Substitutions in an antibody Fv modelled against a GYD domain-containing protein

Target, a GYD domain-containing protein: MPAYITLINFTDQGARTIKGSPDRFEAFKTAAESKGVTVKSVHWTLGAYDLVLVTEGPEDALMTLSLQTASLGNVRTQTLRGFTVTEMRKLLAGLP

Starting Fv: VH: QITLKESGPTLVKPTQTLTLTCTVSGFSIDKLGVHWIRQPPGKALEWLGVIFGSGTKRYNAAFMSRLTITKDNSKNQVVLTMNNMDPVDTATYYCARDLFLQGLIAYWGQGTLVTVSS VL: DIQMTQSPSSLSASVGDRVTITCKASQDIAQLVAWYQQKPGKAPKLLIYDANKRQTGVPDRFSGSGYGTDFTFTISSLQPEDIATYFCQQNLLYPRTFGQGTKLEIK

Folding the sequences together gives this model.
């Protein structure tokens, strides 16, 4: 399954309601699992981002979850398609 | 059609254990959360707890020492167990489903009145 | 826990009147309030969520507003079928908490 790393900042609304952030994550995790997306890790972070999420699952499911999450108005996200060591070895074996 | 139905005893004696079953249809409890809420006669609603689709649970701290919520995904049933019932626990007990991603309690069962008396 | 303080506790009004009910949260909950209608002997019915959004199938005479700690629920023109108790509920934290209710009666 494809892996994704999502870098998250709270909007003004998300920061104002920060005490609810862990429970919003639990709702997201339930929704993600219902669509075949596994949550591998989550961390609230110091620095340029407020939250980092690692998921695996179908791209269309992840896109749908991202749109639904964005529509709630608490976060803005940047998502990176990640490749594991195993996936990278396979890709590199195809190089001349 | 989303439906939830509470079933179990309507009369329990003080100190007994209450067991209520919420049978649901129209959605899968491995995907959406089910809440338990009660309403004493003439009083405000009291949230008891939730079991999420993932199996994660949250309980109201006021009831936590005597409250257990479990589920059976294959039967689409959620079970409330409340130990050491007291007459003040007389209430209508509801199970309810939240909305996807929001945790907003939207679809309620009809409720079942549980009377605790000797 | 977040306390929801609802006012008034009861209200009597005539058909066609504008009815206003208020709810105050003990801390900032942004727009995360819901309003429920409960008719005697029935389960609560969700009317308004996120302070001002109507649930599907709810008549447009029902509305809500507010942000932060102070919230308002309004029935623009009271109908006989609107006799019920109305509750606010905060949707920020667990445990979910409810206002004590406003019992609405027709004069």
């Amino acid at each position: 399954m494809p892996a994704y790393i999502t870098l998250i900042n709270f909007t003004d609304q998300g920061a104002r309601t920060i005490k609810g952030s862990p429970d919003r994550f639990e709702a997201f995790k339930t929704a993600a699992e219902s669509k075949g997306v596994t949550v591998k890790s989550v961390h609230w972070t110091l620095g340029a981002y407020d939250l980092v999420l690692v998921t695996e699952g179908p791209e269309d499911a992840l896109m749908t979850l991202s749109l639904q999450t964005a529509s709630l108005g608490n976060v803005r996200t940047q998502t990176l398609r990640g490749f594991t060591v195993t996936e990278m070895r396979k890709l590199l074996a195809g190089l001349p | 059609q989303i439906t939830l139905k509470e079933s179990g005893p309507t009369l329990v004696k003080p100190t007994q254990t209450l067991t209520l079953t919420c049978t649901v249809s129209g959605f899968s409890i491995d995907k959406l959360g089910v809440h338990w809420i009660r309403q004493p006669p003439g009083k405000a609603l009291e949230w008891l707890g939730v079991i999420f689709g993932s199996g994660t649970k949250r309980y109201n701290a006021a009831f936590m020492s005597r409250l257990t919520i479990t589920k059976d995904n294959s039967k689409n049933q959620v079970v409330l167990t409340m130990n050491n019932m007291d007459p003040v626990d007389t209430a209508t007990y509801y199970c309810a489903r939240d909305l996807f991603l929001q945790g907003l309690i939207a679809y309620w069962g009809q409720g079942t009145l549980v009377t605790v008396s000797s | 826990d977040i306390q929801m303080t609802q006012s008034p506790s009861s209200l009597s009004a005539s058909v066609g009147d504008r009815v206003t009910i208020t709810c105050k949260a003990s801390q900032d909950i942004a727009q995360l309030v819901a309003w429920y209608q409960q008719k005697p002997g029935k389960a609560p019915k969700l009317l308004i969520y996120d302070a001002n959004k109507r649930q599907t199938g709810v008549p447009d005479r029902f509305s809500g507003s507010g942000y932060g700690t102070d919230f308002t629920f309004t029935i623009s023109s009271l109908q006989p079928e609107d006799i019920a108790t109305y509750f606010c509920q905060q949707n920020l934290l667990y445990p979910r908490t409810f206002g004590q209710g406003t019992k609405l009666e027709i004069k």

The site is a helical surface formed by target residues between Gln13 and Lys35 and between Leu65 and Leu72. Binder residues are labelled HC (heavy chain) or LC (light chain) and numbered sequentially along each chain. All structures and outcomes here come from computational prediction, not from measurement.

In the starting design, CDR-H3 sets HC Phe100, Leu101 and Gln102 against a patch made of target Phe28, Ala31, Lys35, Gln68 and Leu72, while HC Lys31 rests on target Ser34. The light chain covers target Gln13, Arg16, Thr17, Lys19 and Asp23. Salt bridges join HC Arg58 to target Asp23 and LC Asp28 to target Arg16. Each variant is built on the best design so far and compared with it.

HC Leu32Tyr, in CDR-H1, improves the modelled interface. Neither side chain holds a steady contact with the target, but HC Leu101 now also packs against target Leu72. The effect may be indirect, with the aromatic ring helping to position CDR-H3. The tyrosine is carried forward.

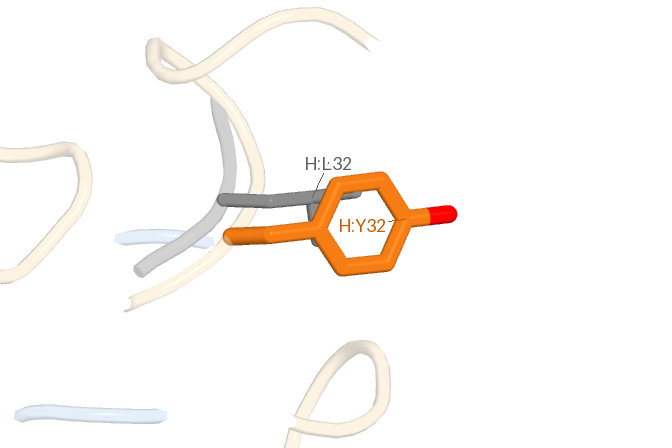
HC Leu32Tyr, with the old side chain in gray and the new one in orange; target residues, blue in the close-ups, are too distant to be drawn here. The close-ups each come from a single predicted structure, whose polar contacts are dashed; the text goes by what most predictions agree on, which may be fewer bonds.

With LC Asp28Gly, in CDR-L1, predicted binding is weaker. The aspartate lies against target Arg16 and forms a salt bridge with it, whereas glycine makes no lasting contact. Removal of this charge pair is the likely cause, and the aspartate stays.

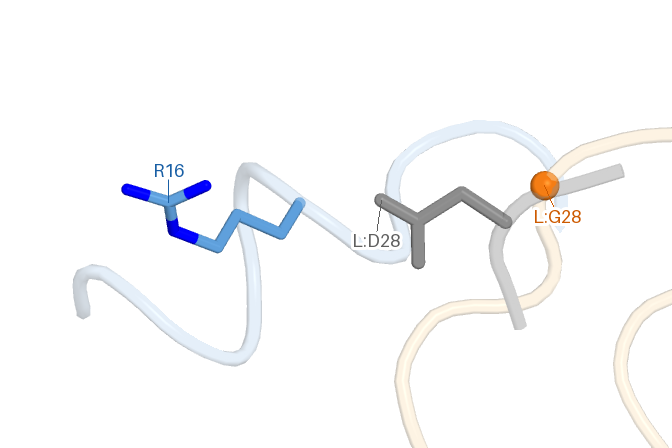
LC Asp28Gly, shown with target Arg16.

Combining HC Leu101Val in CDR-H3 with LC Tyr94Lys in CDR-L3 gives a large predicted loss. Beforehand, the leucine contacts target Phe28, Ala31, Gln68 and Leu72, and the tyrosine lies against target Asp23. Afterwards, the Fv cannot be placed reliably on the target. Valine may be too short to fill the leucine's place, but the two effects cannot be separated, and neither substitution is kept.

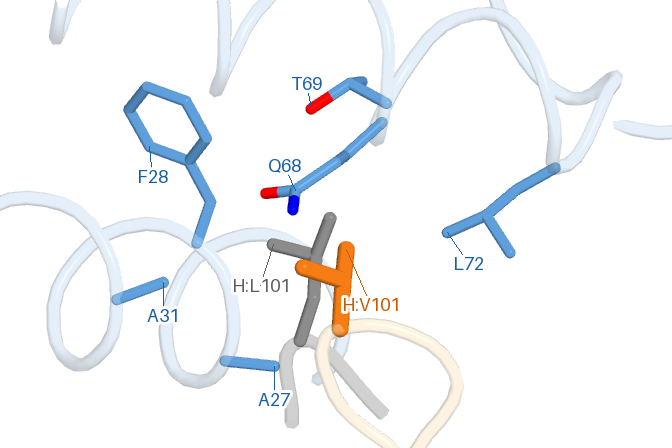
HC Leu101Val, with target residues including Phe28, Ala31, Gln68 and Leu72.

HC Leu101His, made alone, is predicted to bind far worse and is discarded. The model finds no dependable binding arrangement, so there are no new contacts to read. A flat, polar imidazole is probably a poor replacement for leucine against the nonpolar side chains of target Phe28, Ala31 and Leu72.

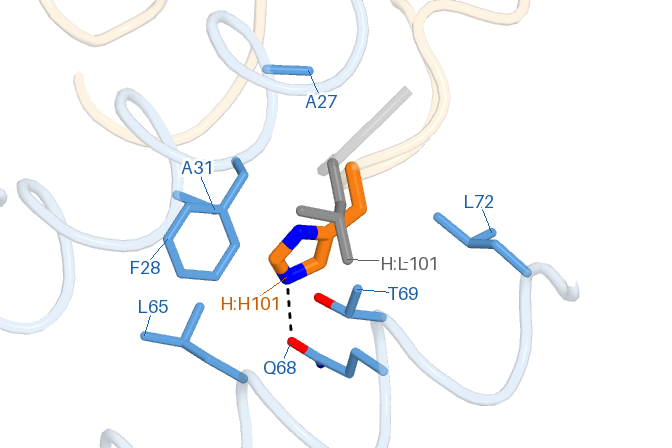
HC Leu101His among target Ala27, Phe28, Ala31, Leu65, Gln68, Thr69 and Leu72.

With HC Leu101Ile, the modelled interface deteriorates sharply, and the placement of the Fv is again uncertain. Isoleucine matches leucine in size and is similarly hydrophobic, but it branches one carbon nearer the backbone. This suggests that the patch around target Phe28 selects for shape as well as nonpolar character. Leucine is retained.

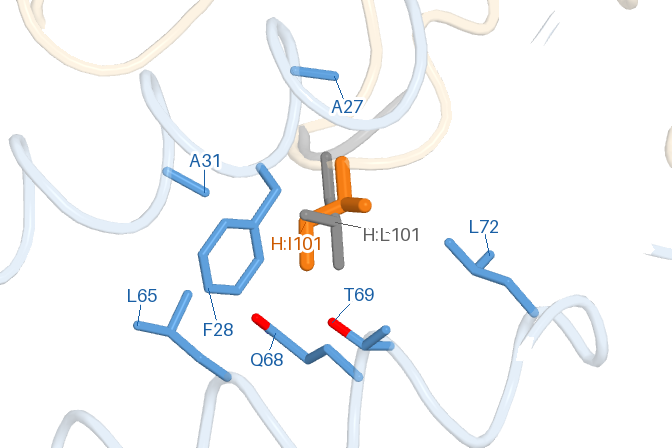
HC Leu101Ile, with surrounding target residues including Phe28, Ala31, Leu65 and Leu72.

The pair HC Arg58Ile, in CDR-H2, and LC Ala30Gly, in CDR-L1, brings a predicted loss. The arginine's salt bridge to target Asp23 gives way to a glancing contact from isoleucine. The alanine had rested against target Arg16, while glycine only brushes target Thr17. The missing charge, the missing methyl group or both could be responsible, and the pair is dropped.

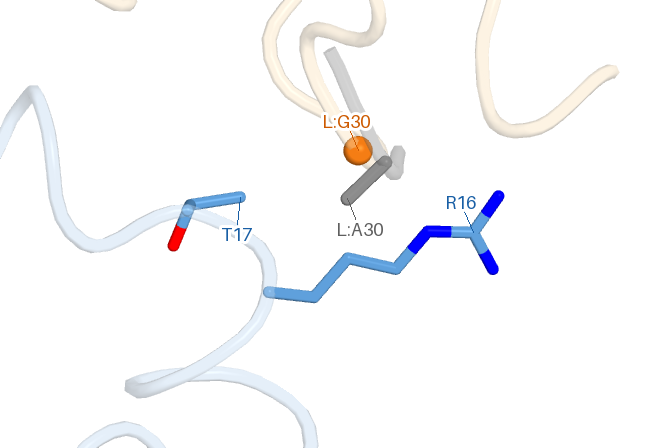
LC Ala30Gly beside target Arg16 and Thr17.

LC Tyr94Asn is predicted to bind worse. Asparagine forms a hydrogen bond to target Asp23 but gives up the packing that the tyrosine provides there. A hydrogen bond from a small amide, formed in competition with water, apparently does not repay the loss of that broad surface. Tyrosine remains.

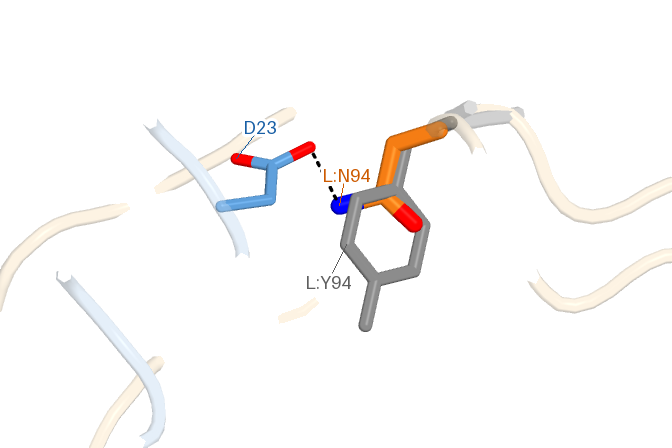
LC Tyr94Asn, shown with target Asp23.

Together, HC Phe52Tyr and HC Ser54Thr in CDR-H2 yield a predicted gain. Tyrosine keeps the ring's contact with target Glu26 and extends to target Thr30. Threonine preserves the serine's hydrogen bond to target Glu26 and, with an extra methyl group, also packs against target Lys29 and Thr30. Elsewhere, LC Asp28 loses its packing against target Arg16. Both substitutions add surface while preserving existing chemistry, which may explain the gain, though neither can be credited alone. Both are carried forward.

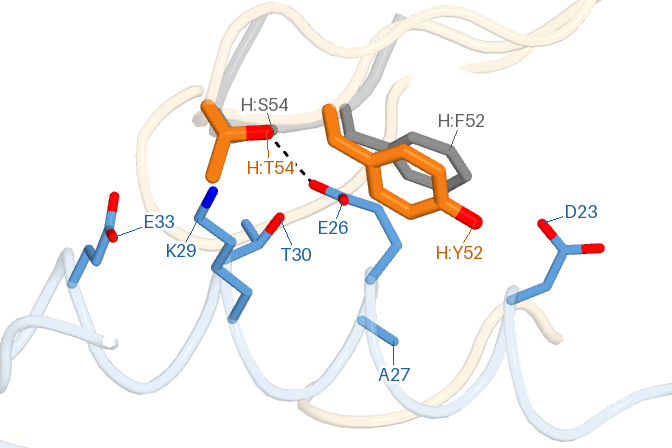
HC Phe52Tyr and HC Ser54Thr, with target residues including Glu26, Lys29 and Thr30.

Predicted binding is much weaker with LC Ala30Trp. Alanine fits against target Arg16, but with tryptophan the model no longer settles on a trustworthy complex. There is probably too little room for an indole ring at this point in CDR-L1, and alanine is kept.

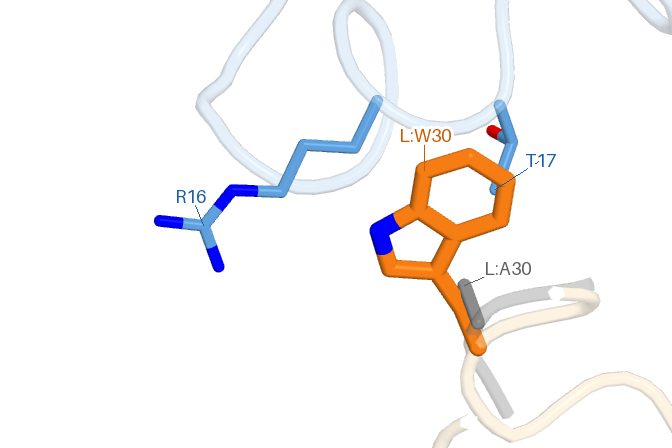
LC Ala30Trp beside target Arg16 and Thr17.

HC Arg58Asn with LC Leu93Glu, in CDR-L3, produces a large predicted loss. The arginine had paired with target Asp23 and the leucine had lain along target Lys19, whereas the variant has no reliable bound arrangement. Glutamate might seem a natural partner for lysine, but it replaces a nonpolar contact just as asparagine removes a charge pair. The share of each is unknown, and neither is adopted.

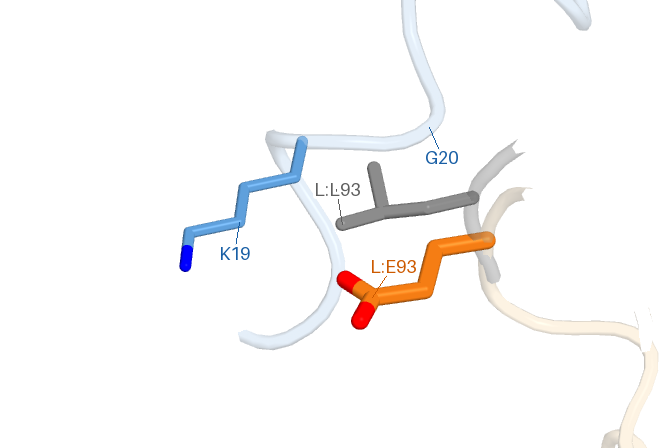
LC Leu93Glu, shown with target Lys19 and Gly20.

When HC Phe100Met is combined with LC Tyr94Ile, the modelled interface deteriorates greatly. Phenylalanine spans target Ala31, Lys35, Leu65 and Gln68, of which methionine keeps only Ala31. Isoleucine still lies against target Asp23. Elsewhere, HC Tyr52 leaves target Thr30, HC Thr54 loses its hydrogen bond to target Glu26, and LC Asp28 replaces LC Ala30 in packing against target Arg16. The reduced coverage by CDR-H3 is a plausible cause, though this variant does not isolate it. Both substitutions are set aside.

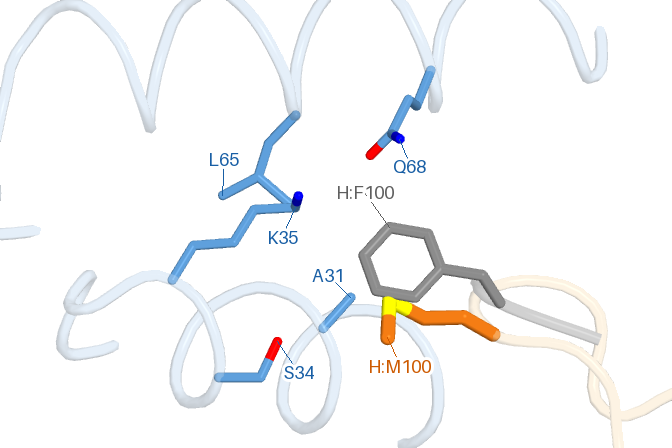
HC Phe100Met among target Ala31, Ser34, Lys35, Leu65 and Gln68.

HC Thr54Asp is predicted to bind far worse. In place of the threonine's hydrogen bond and packing, aspartate makes a salt bridge with target Lys29, but it also brings a negative charge close to target Glu26 and Glu33. Nearby, HC Thr56 loses its own hydrogen bond to target Glu26. Repulsion and the lost contacts appear to outweigh the new charge pair, and threonine stays.

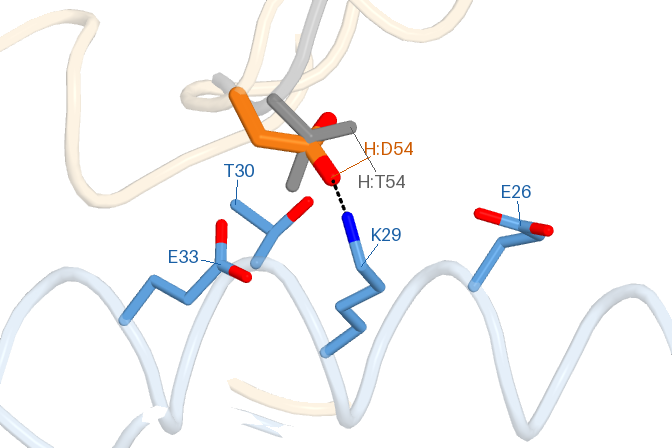
HC Thr54Asp, with target Glu26, Lys29, Thr30 and Glu33.

With HC Gly103Pro, in CDR-H3, predicted binding is stronger. Glycine only grazes target Ala27, whereas the proline ring sits against both Ala27 and Arg24 of the target. HC Tyr52 loses contact with target Thr30 in this model. Proline probably fills unused space, and it may also stiffen the loop in a suitable shape. It joins the best design so far.

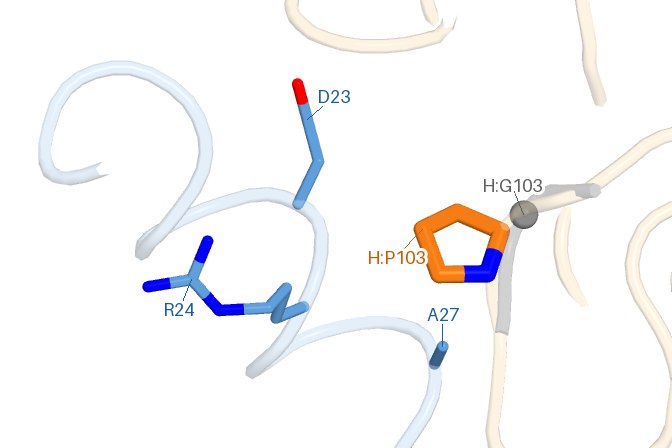
HC Gly103Pro beside target Asp23, Arg24 and Ala27.

LC Tyr94Arg leaves predicted binding about the same. Arginine keeps the packing against target Asp23 and adds a salt bridge to it. Further salt bridges link LC Arg96 to target Asp23 and HC Arg58 to target Glu26. However, HC Thr54 and HC Thr56 lose their hydrogen bonds to target Glu26, and HC Thr56 also loses its packing there. The gains and losses seem to cancel, and tyrosine is retained.

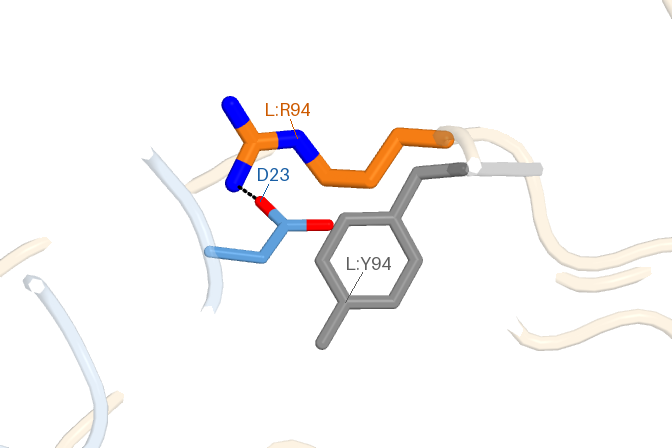
LC Tyr94Arg, shown with target Asp23.

A large predicted loss follows from HC Thr56Glu, in CDR-H2, together with LC Tyr94Val. Glutamate still lies against target Glu26, but presents a like charge where threonine offered a hydrogen bond. Valine hardly reaches target Asp23, although HC Tyr52 gains a hydrogen bond to that residue. Repulsion and reduced packing may both contribute, and neither substitution is carried forward.

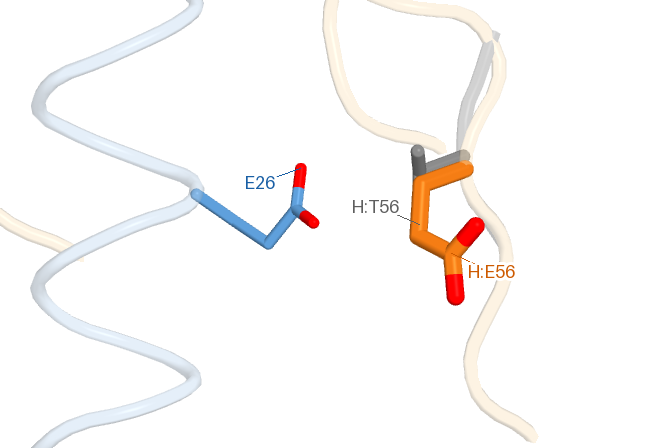
HC Thr56Glu beside target Glu26.

HC Phe100Tyr makes no appreciable difference to predicted binding. The ring still rests on target Ala31 and Lys35, although the contact with target Leu65 is lost. The position appears to tolerate a hydroxyl group on the aromatic ring without profiting from it, so phenylalanine stays.

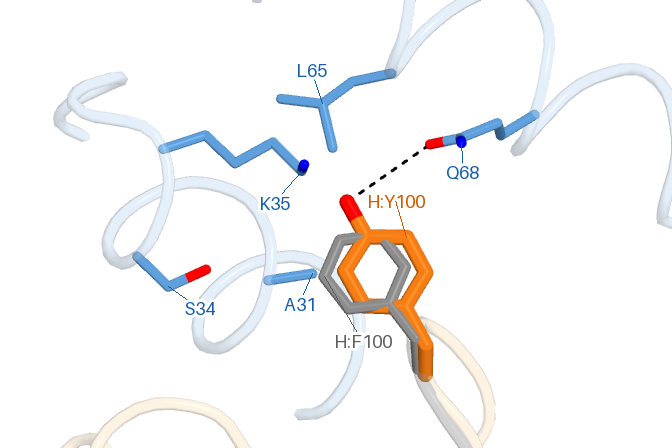
HC Phe100Tyr among target Ala31, Ser34, Lys35, Leu65 and Gln68.

The modelled interface deteriorates severely with HC Gln102Pro. Proline contacts target Leu72 as glutamine does, but its neighbours change partners. HC Phe100 loses target Leu65, and HC Leu101 exchanges target Gln68 for Ala27. The hydrogen bond from HC Thr54 to target Glu26 also disappears. Proline's constrained backbone probably distorts CDR-H3 here, even though it suits the adjacent position. Glutamine is kept.

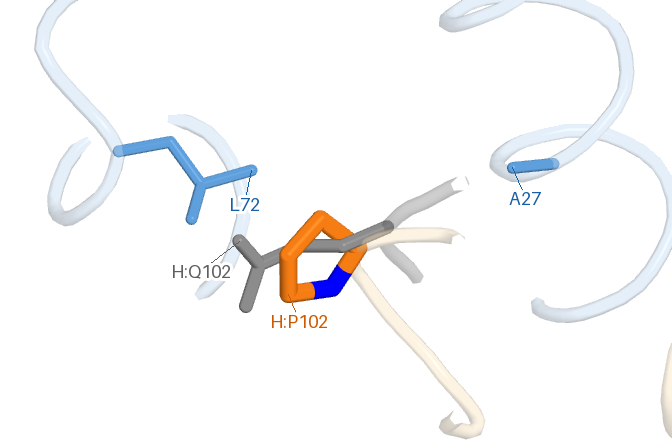
HC Gln102Pro, shown with target Ala27 and Leu72.

HC Lys31Gly, in CDR-H1, is predicted to bind better and is kept. Lysine had rested on target Ser34, while glycine only skims target Thr30, Ala31 and Ser34. At the same time, HC Leu101 gains contact with target Leu65. Removing a long, charged side chain at the rim may let CDR-H3 settle more closely into its patch.

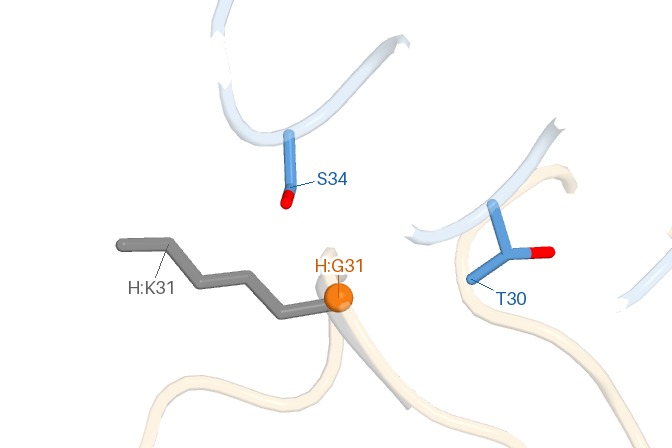
HC Lys31Gly beside target Thr30 and Ser34.

The best design overall carries HC Lys31Gly, Leu32Tyr, Phe52Tyr, Ser54Thr and Gly103Pro, with the light chain unchanged. Its interface is modelled with confidence, and it is predicted to bind far better than the starting design.

Final Fv: VH: QITLKESGPTLVKPTQTLTLTCTVSGFSIDGYGVHWIRQPPGKALEWLGVIYGTGTKRYNAAFMSRLTITKDNSKNQVVLTMNNMDPVDTATYYCARDLFLQPLIAYWGQGTLVTVSS VL: DIQMTQSPSSLSASVGDRVTITCKASQDIAQLVAWYQQKPGKAPKLLIYDANKRQTGVPDRFSGSGYGTDFTFTISSLQPEDIATYFCQQNLLYPRTFGQGTKLEIK

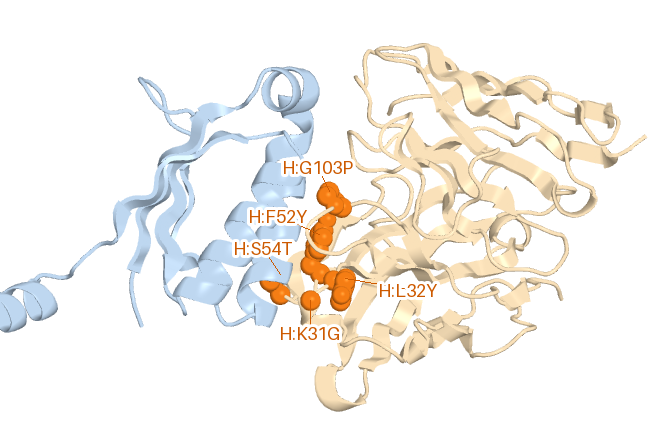
The whole final complex, with the target in pale blue, the binder in pale orange and the side chains that differ from the start as orange spheres.

Against this target, the predictions favor a hydrophobic CDR-H3 seated on target Phe28, Ala31 and Leu65. They call for leucine at HC 101, where even isoleucine fares badly, and accept either phenylalanine or tyrosine at HC 100. Glutamine at HC 102 covers target Leu72, and proline at HC 103 extends the contact to target Arg24 and Ala27. Glycine at HC 31 and tyrosine at HC 32 seem to support this loop indirectly.

Around that core, the predictions favor neutral, hydroxyl-bearing side chains at HC 52, 54 and 56 facing target Glu26, and aspartate at LC 28 opposite target Arg16. At LC 94 they prefer a large side chain, tyrosine or arginine, that packs against target Asp23. Arginine at HC 58 and leucine at LC 93 appear worth keeping, although each was changed only alongside another substitution. The changes to avoid, by these predictions, are acidic side chains near target Glu26, bulk in place of alanine at LC 30, proline at HC 102 and a differently shaped side chain at HC 101.